# Variants of a minibinder against tRNA (guanine-N(7)-)-methyltransferase

The target was bacterial tRNA (guanine-N(7)-)-methyltransferase.

Target sequence: MSFGLSHGRKLDPGEHGITREQLPPHDAGDFDPRTLFNRPDHRLEIEIGSGKGTFLAQQASLEPGTNFLGIEWTGEFQRYAADRVRRHGLENVRVLHDDASEFIRYWCPAGIVDVIHLYFSDPWPKSRHHKRRVIQTESLVQFHRVLVPGGLVHVVTDHDQLWDWCVDHVDAASGLFMKLEFQPPGSAGEGEIIGTNFERKYRREGRPFHAMTLRKKPDAT

Starting binder sequence: GEEEEARFRRIAQEIYDAIENAKTDDERFEAAKRAERNAEETDNPEHDKTFKELAMYALEQDER

The predicted pose of the binder on its target:
């Protein structure tokens, strides 16, 4: 089946979009993503699943002293988000086309990430796809490793089964994270959790959200 | 088979119609997400290609 589609506006990620092919081989040592930014000495925050880049653009505008790395699995979405932040002139944003779990595990150094944002991730409801969910036993270990002391993970979803999955995994990893009441980002408007277009749509439709903040516990002695 | 092909045609047409009828960038992005989810779920390489093309089409209609 073919729709005979015509081209619209071409997406141009410019230097804001980074691909896996631009990364060194994982056995060449760590790759510090802070080196992607003009101010590698600034704080680093990561958004897993950047979507259309709404959170990145909003938060980066409010916090010019923080670097934001979006990691987006879907190449089309990554190009879209990178093009968007490029057009806004946001030098403290980069968008990586990669598997976030693999990047964090195999490239990202320990102790360099201030906050990890996981907002409205794909729920993967079929049991054969649960391994695609971002929250896993191993991914929580790796989030803990890359976070600074006292670093945070924010988790937000509107999907009940995914929420139960996330809570169960976090509870099973209670030695790694303290579960806290959600701490919304500065980009959120009044009555909003994170201020994204998804959140605004879901609020107009009256959909409940689940949210938590995880704080990194010190390593056991 | 014929049932899988009919389902594919229905879903692909729904996504295309959602793109054409969208009034906002959010609606177009939602159509792109639906297309990508269907591309991820199919084992048929021609269906996968069509869904990826629809996703890209939706994203290219953005007028920002």
């Amino acid at each position: 089946m073919s729709f005979g589609l015509s081209h619209g506006r071409k997406l141009d990620p410019g230097e804001h979009g980074i691909t896996r092919e631009q990364l060194p081989p994982h056995d060449a040592g760590d790759f510090d993503p802070r080196t992607l930014f003009n101010r590698p000495d600034h704080r680093l925050e990561i958004e897993i699943g950047s979507g259309k880049g709404t959170f990145l653009a909003q938060q980066a505008s409010l916090e010019p002293g923080t670097n934001f790395l979006g990691i987006e699995w879907t190449g089309e979405f990554q190009r879209y988000a990178a093009d968007r932040v490029r057009r806004h002139g946001l030098e403290n944003v980069r968008v990586l086309h990669d598997d976030a779990s693999e990047f964090i595990r195999y490239w990202c150094p320990a102790g360099i990430v201030d906050v990890i944002h996981l907002y409205f991730s794909d729920p993967w409801p079929k049991s054969r796809h649960h391994k695609r969910r971002v929250i896993q036993t191993e991914s929580l270990v790796q989030f803990h490793r890359v976070l600074v002391p006292g670093g945070l993970v924010h988790v937000v979803t509107d999907h009940d089964q995914l929420w139960d999955w996330c809570v169960d995994h976090v509870d099973a990893a209670s030695g790694l994270f303290m579960k806290l009441e959600f701490q919304p980002p500065g980009s959120a408007g009044e009555g909003e959790i994170i201020g994204t277009n998804f959140e605004r749509k879901y609020r107009r439709e009256g959909r409940p959200f689940h949210a938590m903040t995880l704080r990194k516990k010190p390593d056991a002695t | 088979g014929e049932e899988e092909e009919a389902r594919f045609r229905r879903i692909a047409q729904e996504i295309y119609d959602a793109i054409e009828n969208a009034k906002t960038d959010d609606e177009r992005f939602e159509a792109a997400k639906r297309a990508e989810r269907n591309a991820e779920e199919t084992d048929n390489p021609e269906h996968d290609k069509t869904f990826k093309e629809l996703a890209m089409y939706a994203l290219e209609q953005d007028e920002r």

All structures and effects on binding reported here were computed, not measured.

## Trial 1: Positions 25 and 54

The swaps p.Asp25Tyr, in a binder loop, and p.Leu54Ile, in helix 3, lowered predicted affinity relative to the starting binder, which remained the working design. Asp25 had only grazed target Tyr80, whereas Leu54 had rested against target Phe3. The variant could not be placed reliably on the target. Isoleucine, which branches close to the backbone, may have fitted Phe3 less well, but neither swap was tested alone.

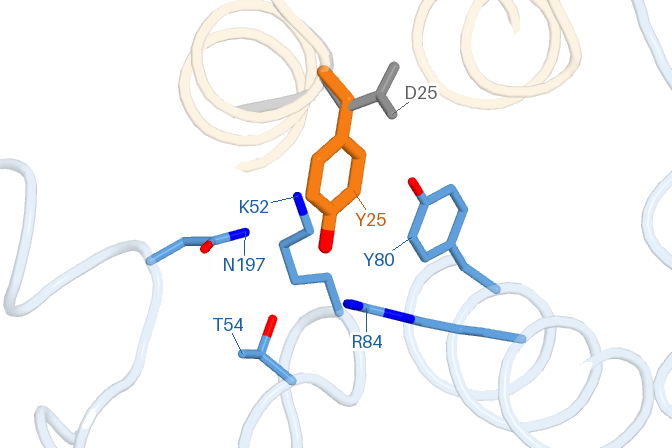
Swap p.Asp25Tyr overlaid on the earlier pose, with the old side chain in gray, the new one in orange and target Lys52, Thr54, Tyr80, Arg84 and Asn197 in blue. These views use one predicted model apiece and draw its polar contacts as dashes; some don't hold up in repeat predictions, and the text doesn't count them.

## Trial 2: Positions 16 and 52

With p.Tyr16Leu in helix 1 and p.Lys52Arg in helix 3, predicted affinity rose. Tyr16 had packed against target Phe3 and Leu5, which the smaller leucine only brushed. Binder Lys52 had scarcely reached target Glu76, but arginine formed a salt bridge with it, and binder Arg64 gained a backbone hydrogen bond to target Arg87. Arginine's broad guanidinium group pairs well with a carboxylate, so the bridge was a plausible contributor, although its share was not isolated. Both swaps entered the working design.

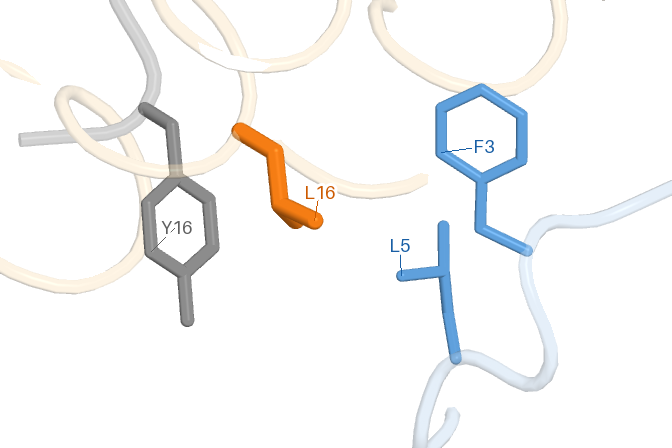
Swap p.Tyr16Leu beside target Phe3 and Leu5.

## Trial 3: Position 32

The helix 2 swap p.Ala32Ile was expected to reduce affinity sharply and was not kept. Ala32 had made marginal contact with target Phe77, and no dependable binding arrangement emerged with isoleucine. The larger, branched side chain may have crowded Phe77 or disturbed the binder's own helix packing.

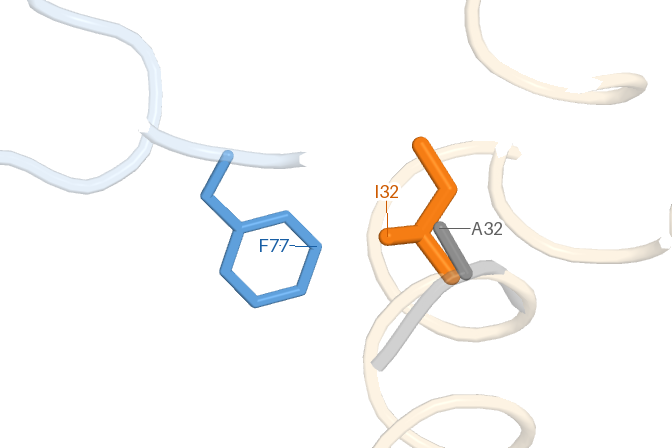
Swap p.Ala32Ile overlaid on the earlier pose, next to target Phe77.

## Trial 4: Positions 29 and 59

Combining p.Phe29Gln in helix 2 with p.Leu59Trp in helix 3 gave far lower predicted affinity, and both were dropped. Phe29 had lain against target Gly51, Lys52 and Phe77, and Leu59 against target Glu76, Phe77 and Tyr80. The new contacts could not be assigned. Polar glutamine may have covered this partly aromatic surface poorly, tryptophan may have been too bulky, or both.

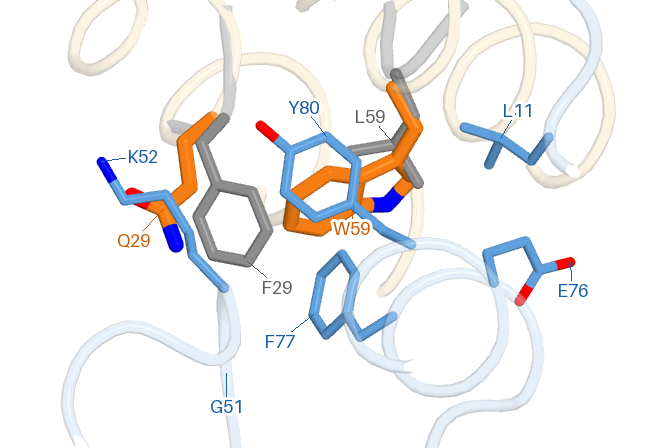
Swaps p.Phe29Gln and p.Leu59Trp overlaid on the earlier pose, among target Leu11, Gly51, Lys52, Glu76, Phe77 and Tyr80.

## Trial 5: Positions 53 and 57

After p.Glu53Leu and p.Tyr57Asn, both in helix 3, predicted affinity fell steeply. Glu53 had hardly touched target Ser2, while Tyr57 had covered target Leu5 and Ser6. The variant's placement was uncertain, but a short, polar asparagine seemed unlikely to replace the packing of an aromatic ring. The working design was unchanged.

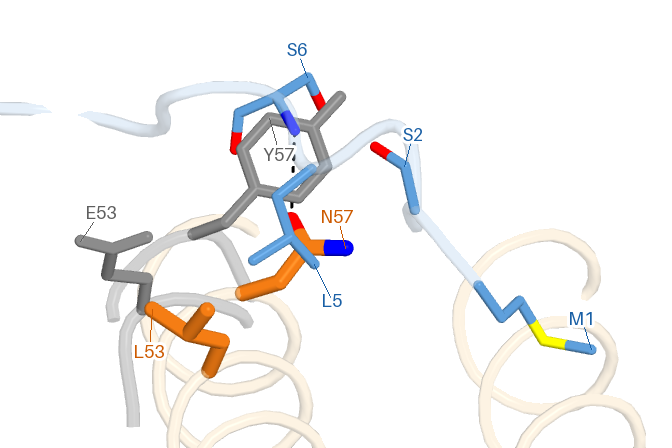
Swaps p.Glu53Leu and p.Tyr57Asn with target Met1, Ser2, Leu5 and Ser6.

## Trial 6: Positions 57 and 61

The helix 3 pair p.Tyr57Leu and p.Gln61Leu was expected to hurt considerably and was set aside. It removed the ring that lay on target Leu5 and Ser6, along with a glutamine that skimmed target Ser6, His7 and Gly8. No trustworthy model of the complex resulted. Together with trial 5, this suggested that position 57 needed more than hydrophobicity, although a second swap clouded each result.

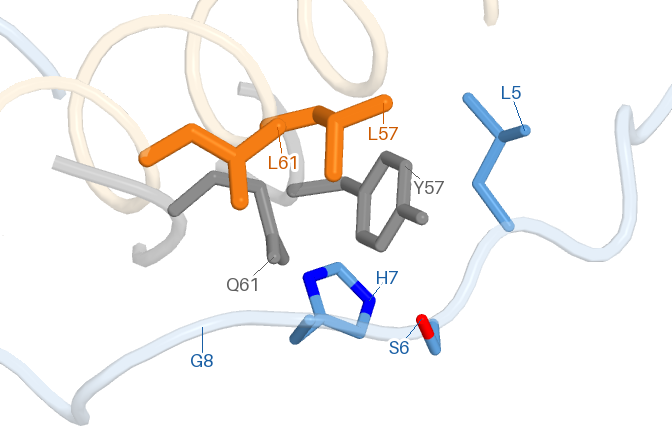
Swaps p.Tyr57Leu and p.Gln61Leu along target Leu5, Ser6, His7 and Gly8.

## Trial 7: Positions 59 and 62

With p.Leu59Val in helix 3 and p.Asp62Leu in the following loop, predicted affinity was lower, so neither was retained. Leu59 had contacted target Glu76, Phe77 and Tyr80, and Asp62 had both leaned on Tyr80 and hydrogen-bonded to it. How the variant sat on the target was unresolved. Valine may have been too short to fill leucine's place, and the new side chain at 62 could not form hydrogen bonds.

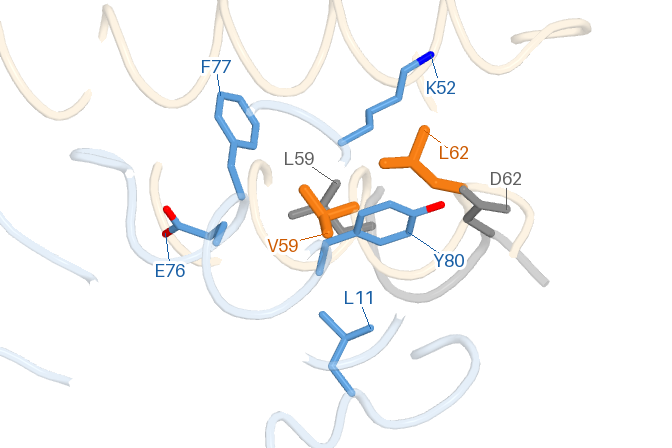
Swaps p.Leu59Val and p.Asp62Leu near target Leu11, Lys52, Glu76, Phe77 and Tyr80.

## Trial 8: Positions 53 and 60

Introducing p.Glu53Trp and p.Glu60Ile into helix 3 was expected to reduce affinity greatly. Glu53 had only grazed target Ser2, but Glu60 had hydrogen-bonded to target His7, packed against target Gly8 and Arg9, and paired with the Arg9 backbone through its own. The variant had no reliable pose. Isoleucine may have disrupted this polar network, though the bulky tryptophan could also have been responsible. Both swaps were discarded.

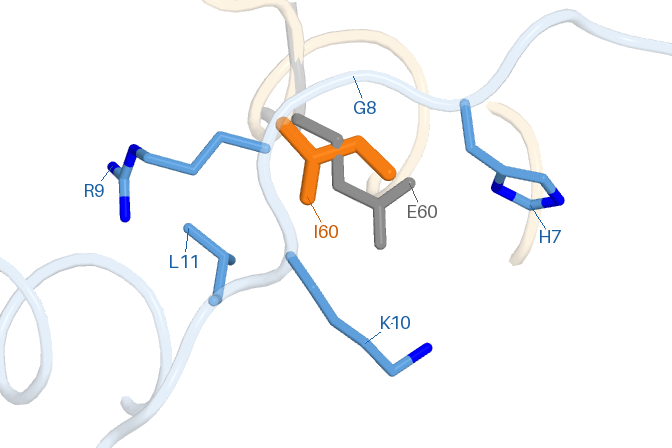
Swap p.Glu60Ile overlaid on the earlier pose, beside target His7, Gly8, Arg9, Lys10 and Leu11.

## Trial 9: Position 49

The helix 3 swap p.Lys49Met was expected to hurt and was not adopted. Lys49 had made no consistent contact with the target, and the methionine variant could not be positioned with confidence. The contacts did not explain this result.

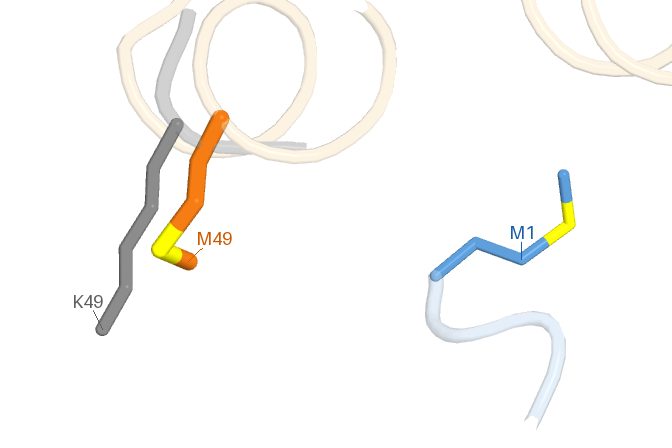
Swap p.Lys49Met with target Met1.

## Trial 10: Positions 29 and 64

Together, p.Phe29Trp in helix 2 and p.Arg64Asp at the C-terminus were expected to enhance affinity, and both joined the working design. Trp29 kept the contacts with target Gly51, Lys52 and Phe77. Arg64 had made backbone hydrogen bonds to target Arg9 and Arg87, whereas Asp64 formed a salt bridge with target Arg84. Elsewhere, binder Arg52 gained packing against target Glu76, and the salt bridge to target Lys52 passed from binder Asp26 to Asp62. An acidic residue probably suited the arginine-rich surroundings of position 64, but the larger ring at 29 may also have contributed.

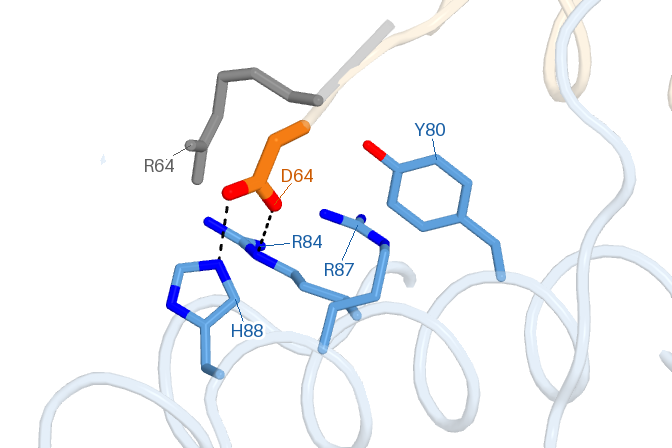
Swap p.Arg64Asp among target Tyr80, Arg84, Arg87 and His88.

## Trial 11: Position 12

The helix 1 swap p.Ala12Thr left predicted affinity about the same and was not carried forward. Ala12 had touched target Phe3, while threonine made no persistent contact. Binder Phe8 and Arg9 lost their packing against target Met1, and binder Thr50 lost its hydrogen bond to the Met1 backbone. Binder Asp26 regained its salt bridge with target Lys52. Either the lost contacts mattered little or the bridge offset them.

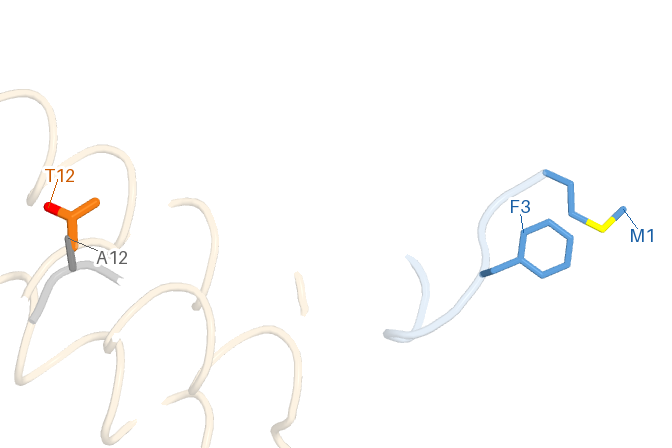
Swap p.Ala12Thr near target Met1 and Phe3.

## Trial 12: Positions 8 and 63

With p.Phe8Gly in helix 1 and p.Glu63Trp in the terminal loop, predicted affinity was essentially unchanged, and the working design stayed as it was. Glycine gave up the contact of Phe8 with target Met1, against which binder Thr50 now packed. Glu63 had lacked a steady partner, whereas Trp63 lay against target Arg9. These changes may have cancelled out, or each may have been minor.

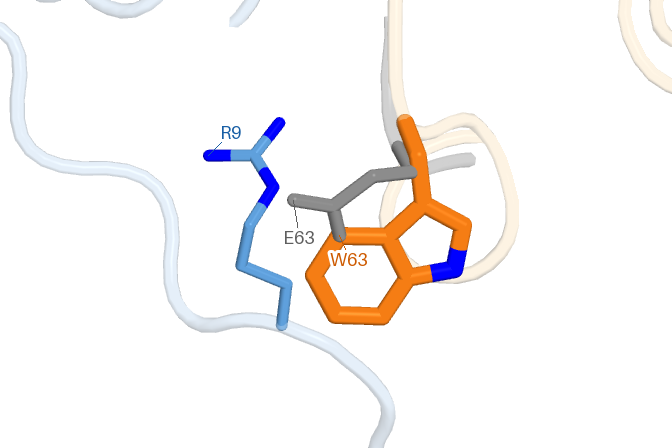
Swap p.Glu63Trp beside target Arg9.

## Trial 13: Positions 36 and 56

When p.Glu36Tyr in helix 2 was paired with p.Met56Asn in helix 3, predicted affinity fell. Glu36 had packed against target Thr74 and Phe77; tyrosine kept Thr74, lost Phe77 and hydrogen-bonded to target Trp73. Met56 had spanned target Leu11, Glu76 and Arg79, while asparagine made only a hydrogen bond to Arg79. Binder Arg9 also lost contact with target Met1, and the bridge to target Lys52 returned from binder Asp62 to Asp26. The new hydrogen bonds apparently did not make up for the lost packing, and neither swap was kept.

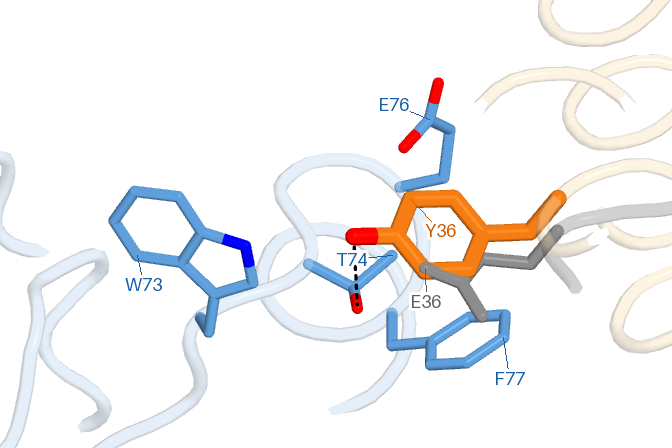
Swap p.Glu36Tyr with target Trp73, Thr74, Glu76 and Phe77.

## Trial 14: Position 36

With p.Glu36Ile alone, predicted affinity was far higher, and the swap entered the working design. Isoleucine preserved this helix 2 position's contacts with target Thr74 and Phe77 and added packing against target Glu76. In the starting model, Glu36 had sat close to the like charge of Glu76, so the swap probably relieved repulsion while adding nonpolar surface. Tyrosine had also removed the charge, but its loss of the Phe77 contact, or the accompanying swap at 56, may have outweighed that benefit.

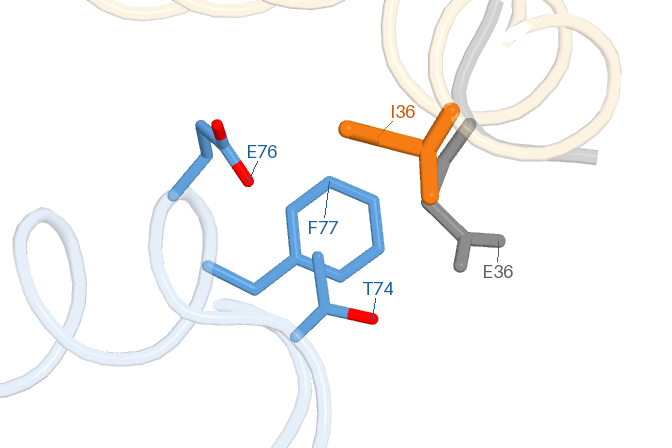
Swap p.Glu36Ile with target Thr74, Glu76 and Phe77.

## Trial 15: Position 62

The loop swap p.Asp62Met was expected to help and was retained. Methionine gave up aspartate's salt bridge to target Lys52 and hydrogen bond to target Tyr80, but still packed against Tyr80 and gained a backbone hydrogen bond to target Arg9. Binder Asp26 resumed the bridge to Lys52, and binder Asp64 added a backbone hydrogen bond to Tyr80. Flexible methionine may have suited the aromatic ring while other residues took over the polar contacts. The side-chain hydrogen bond at 62 thus appeared dispensable here, so its loss alone might not explain trial 7.

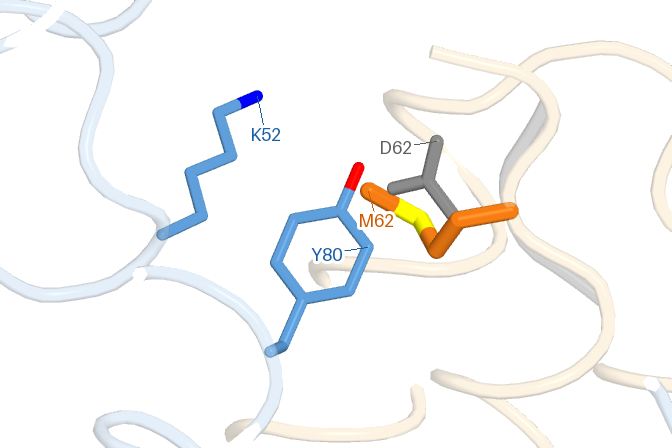
Swap p.Asp62Met near target Lys52 and Tyr80.

## The final design

The best design came from trial 15, with far higher predicted affinity than the start. It carried p.Tyr16Leu, p.Phe29Trp, p.Glu36Ile, p.Lys52Arg, p.Asp62Met and p.Arg64Asp, and its interface was modelled with confidence.

Final binder sequence: GEEEEARFRRIAQEILDAIENAKTDDERWEAAKRAIRNAEETDNPEHDKTFRELAMYALEQMED

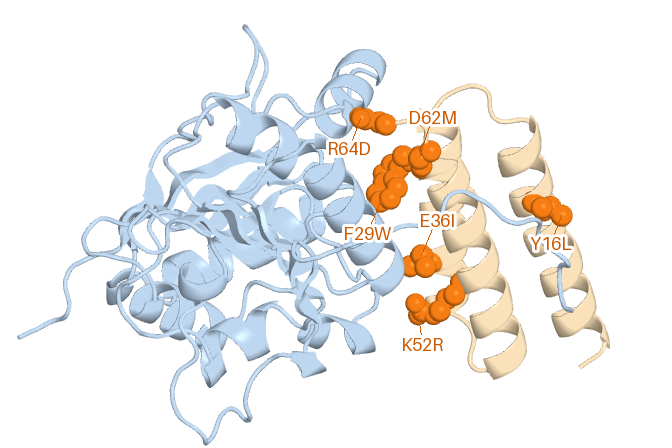
The final complex, with the target in pale blue, the binder in pale orange and side chains that differ from the start as orange spheres.

## What the predictions favored

The predictions favored nonpolar coverage of the target helix bearing Glu76, Phe77 and Tyr80. On the binder, this meant isoleucine at 36, the largest gain from a single swap, and methionine at 62. Paired swaps gave less direct support to an aromatic ring at 29, methionine at 56 and leucine at 59. They likewise pointed to Leu54, Tyr57 and Glu60 for holding the target's N-terminal segment at Phe3, Leu5 and Gly8. Complementary charges accompanied this packing: binder Arg52 met target Glu76, and binder Asp26, Glu30 and Asp64 met target Lys52, Lys201 and Arg84, respectively, although positions 26 and 30 were never varied.

The predictions disfavored an acidic side chain at binder position 36, branched bulk at 32 and, for unclear reasons, methionine at 49. Variants with a polar amide at 29, 56 or 57, or with a replacement for Leu54, Tyr57, Leu59 or Glu60, also ranked lower, always alongside a second swap. Binder positions 8, 12 and 63 tolerated the swaps tried.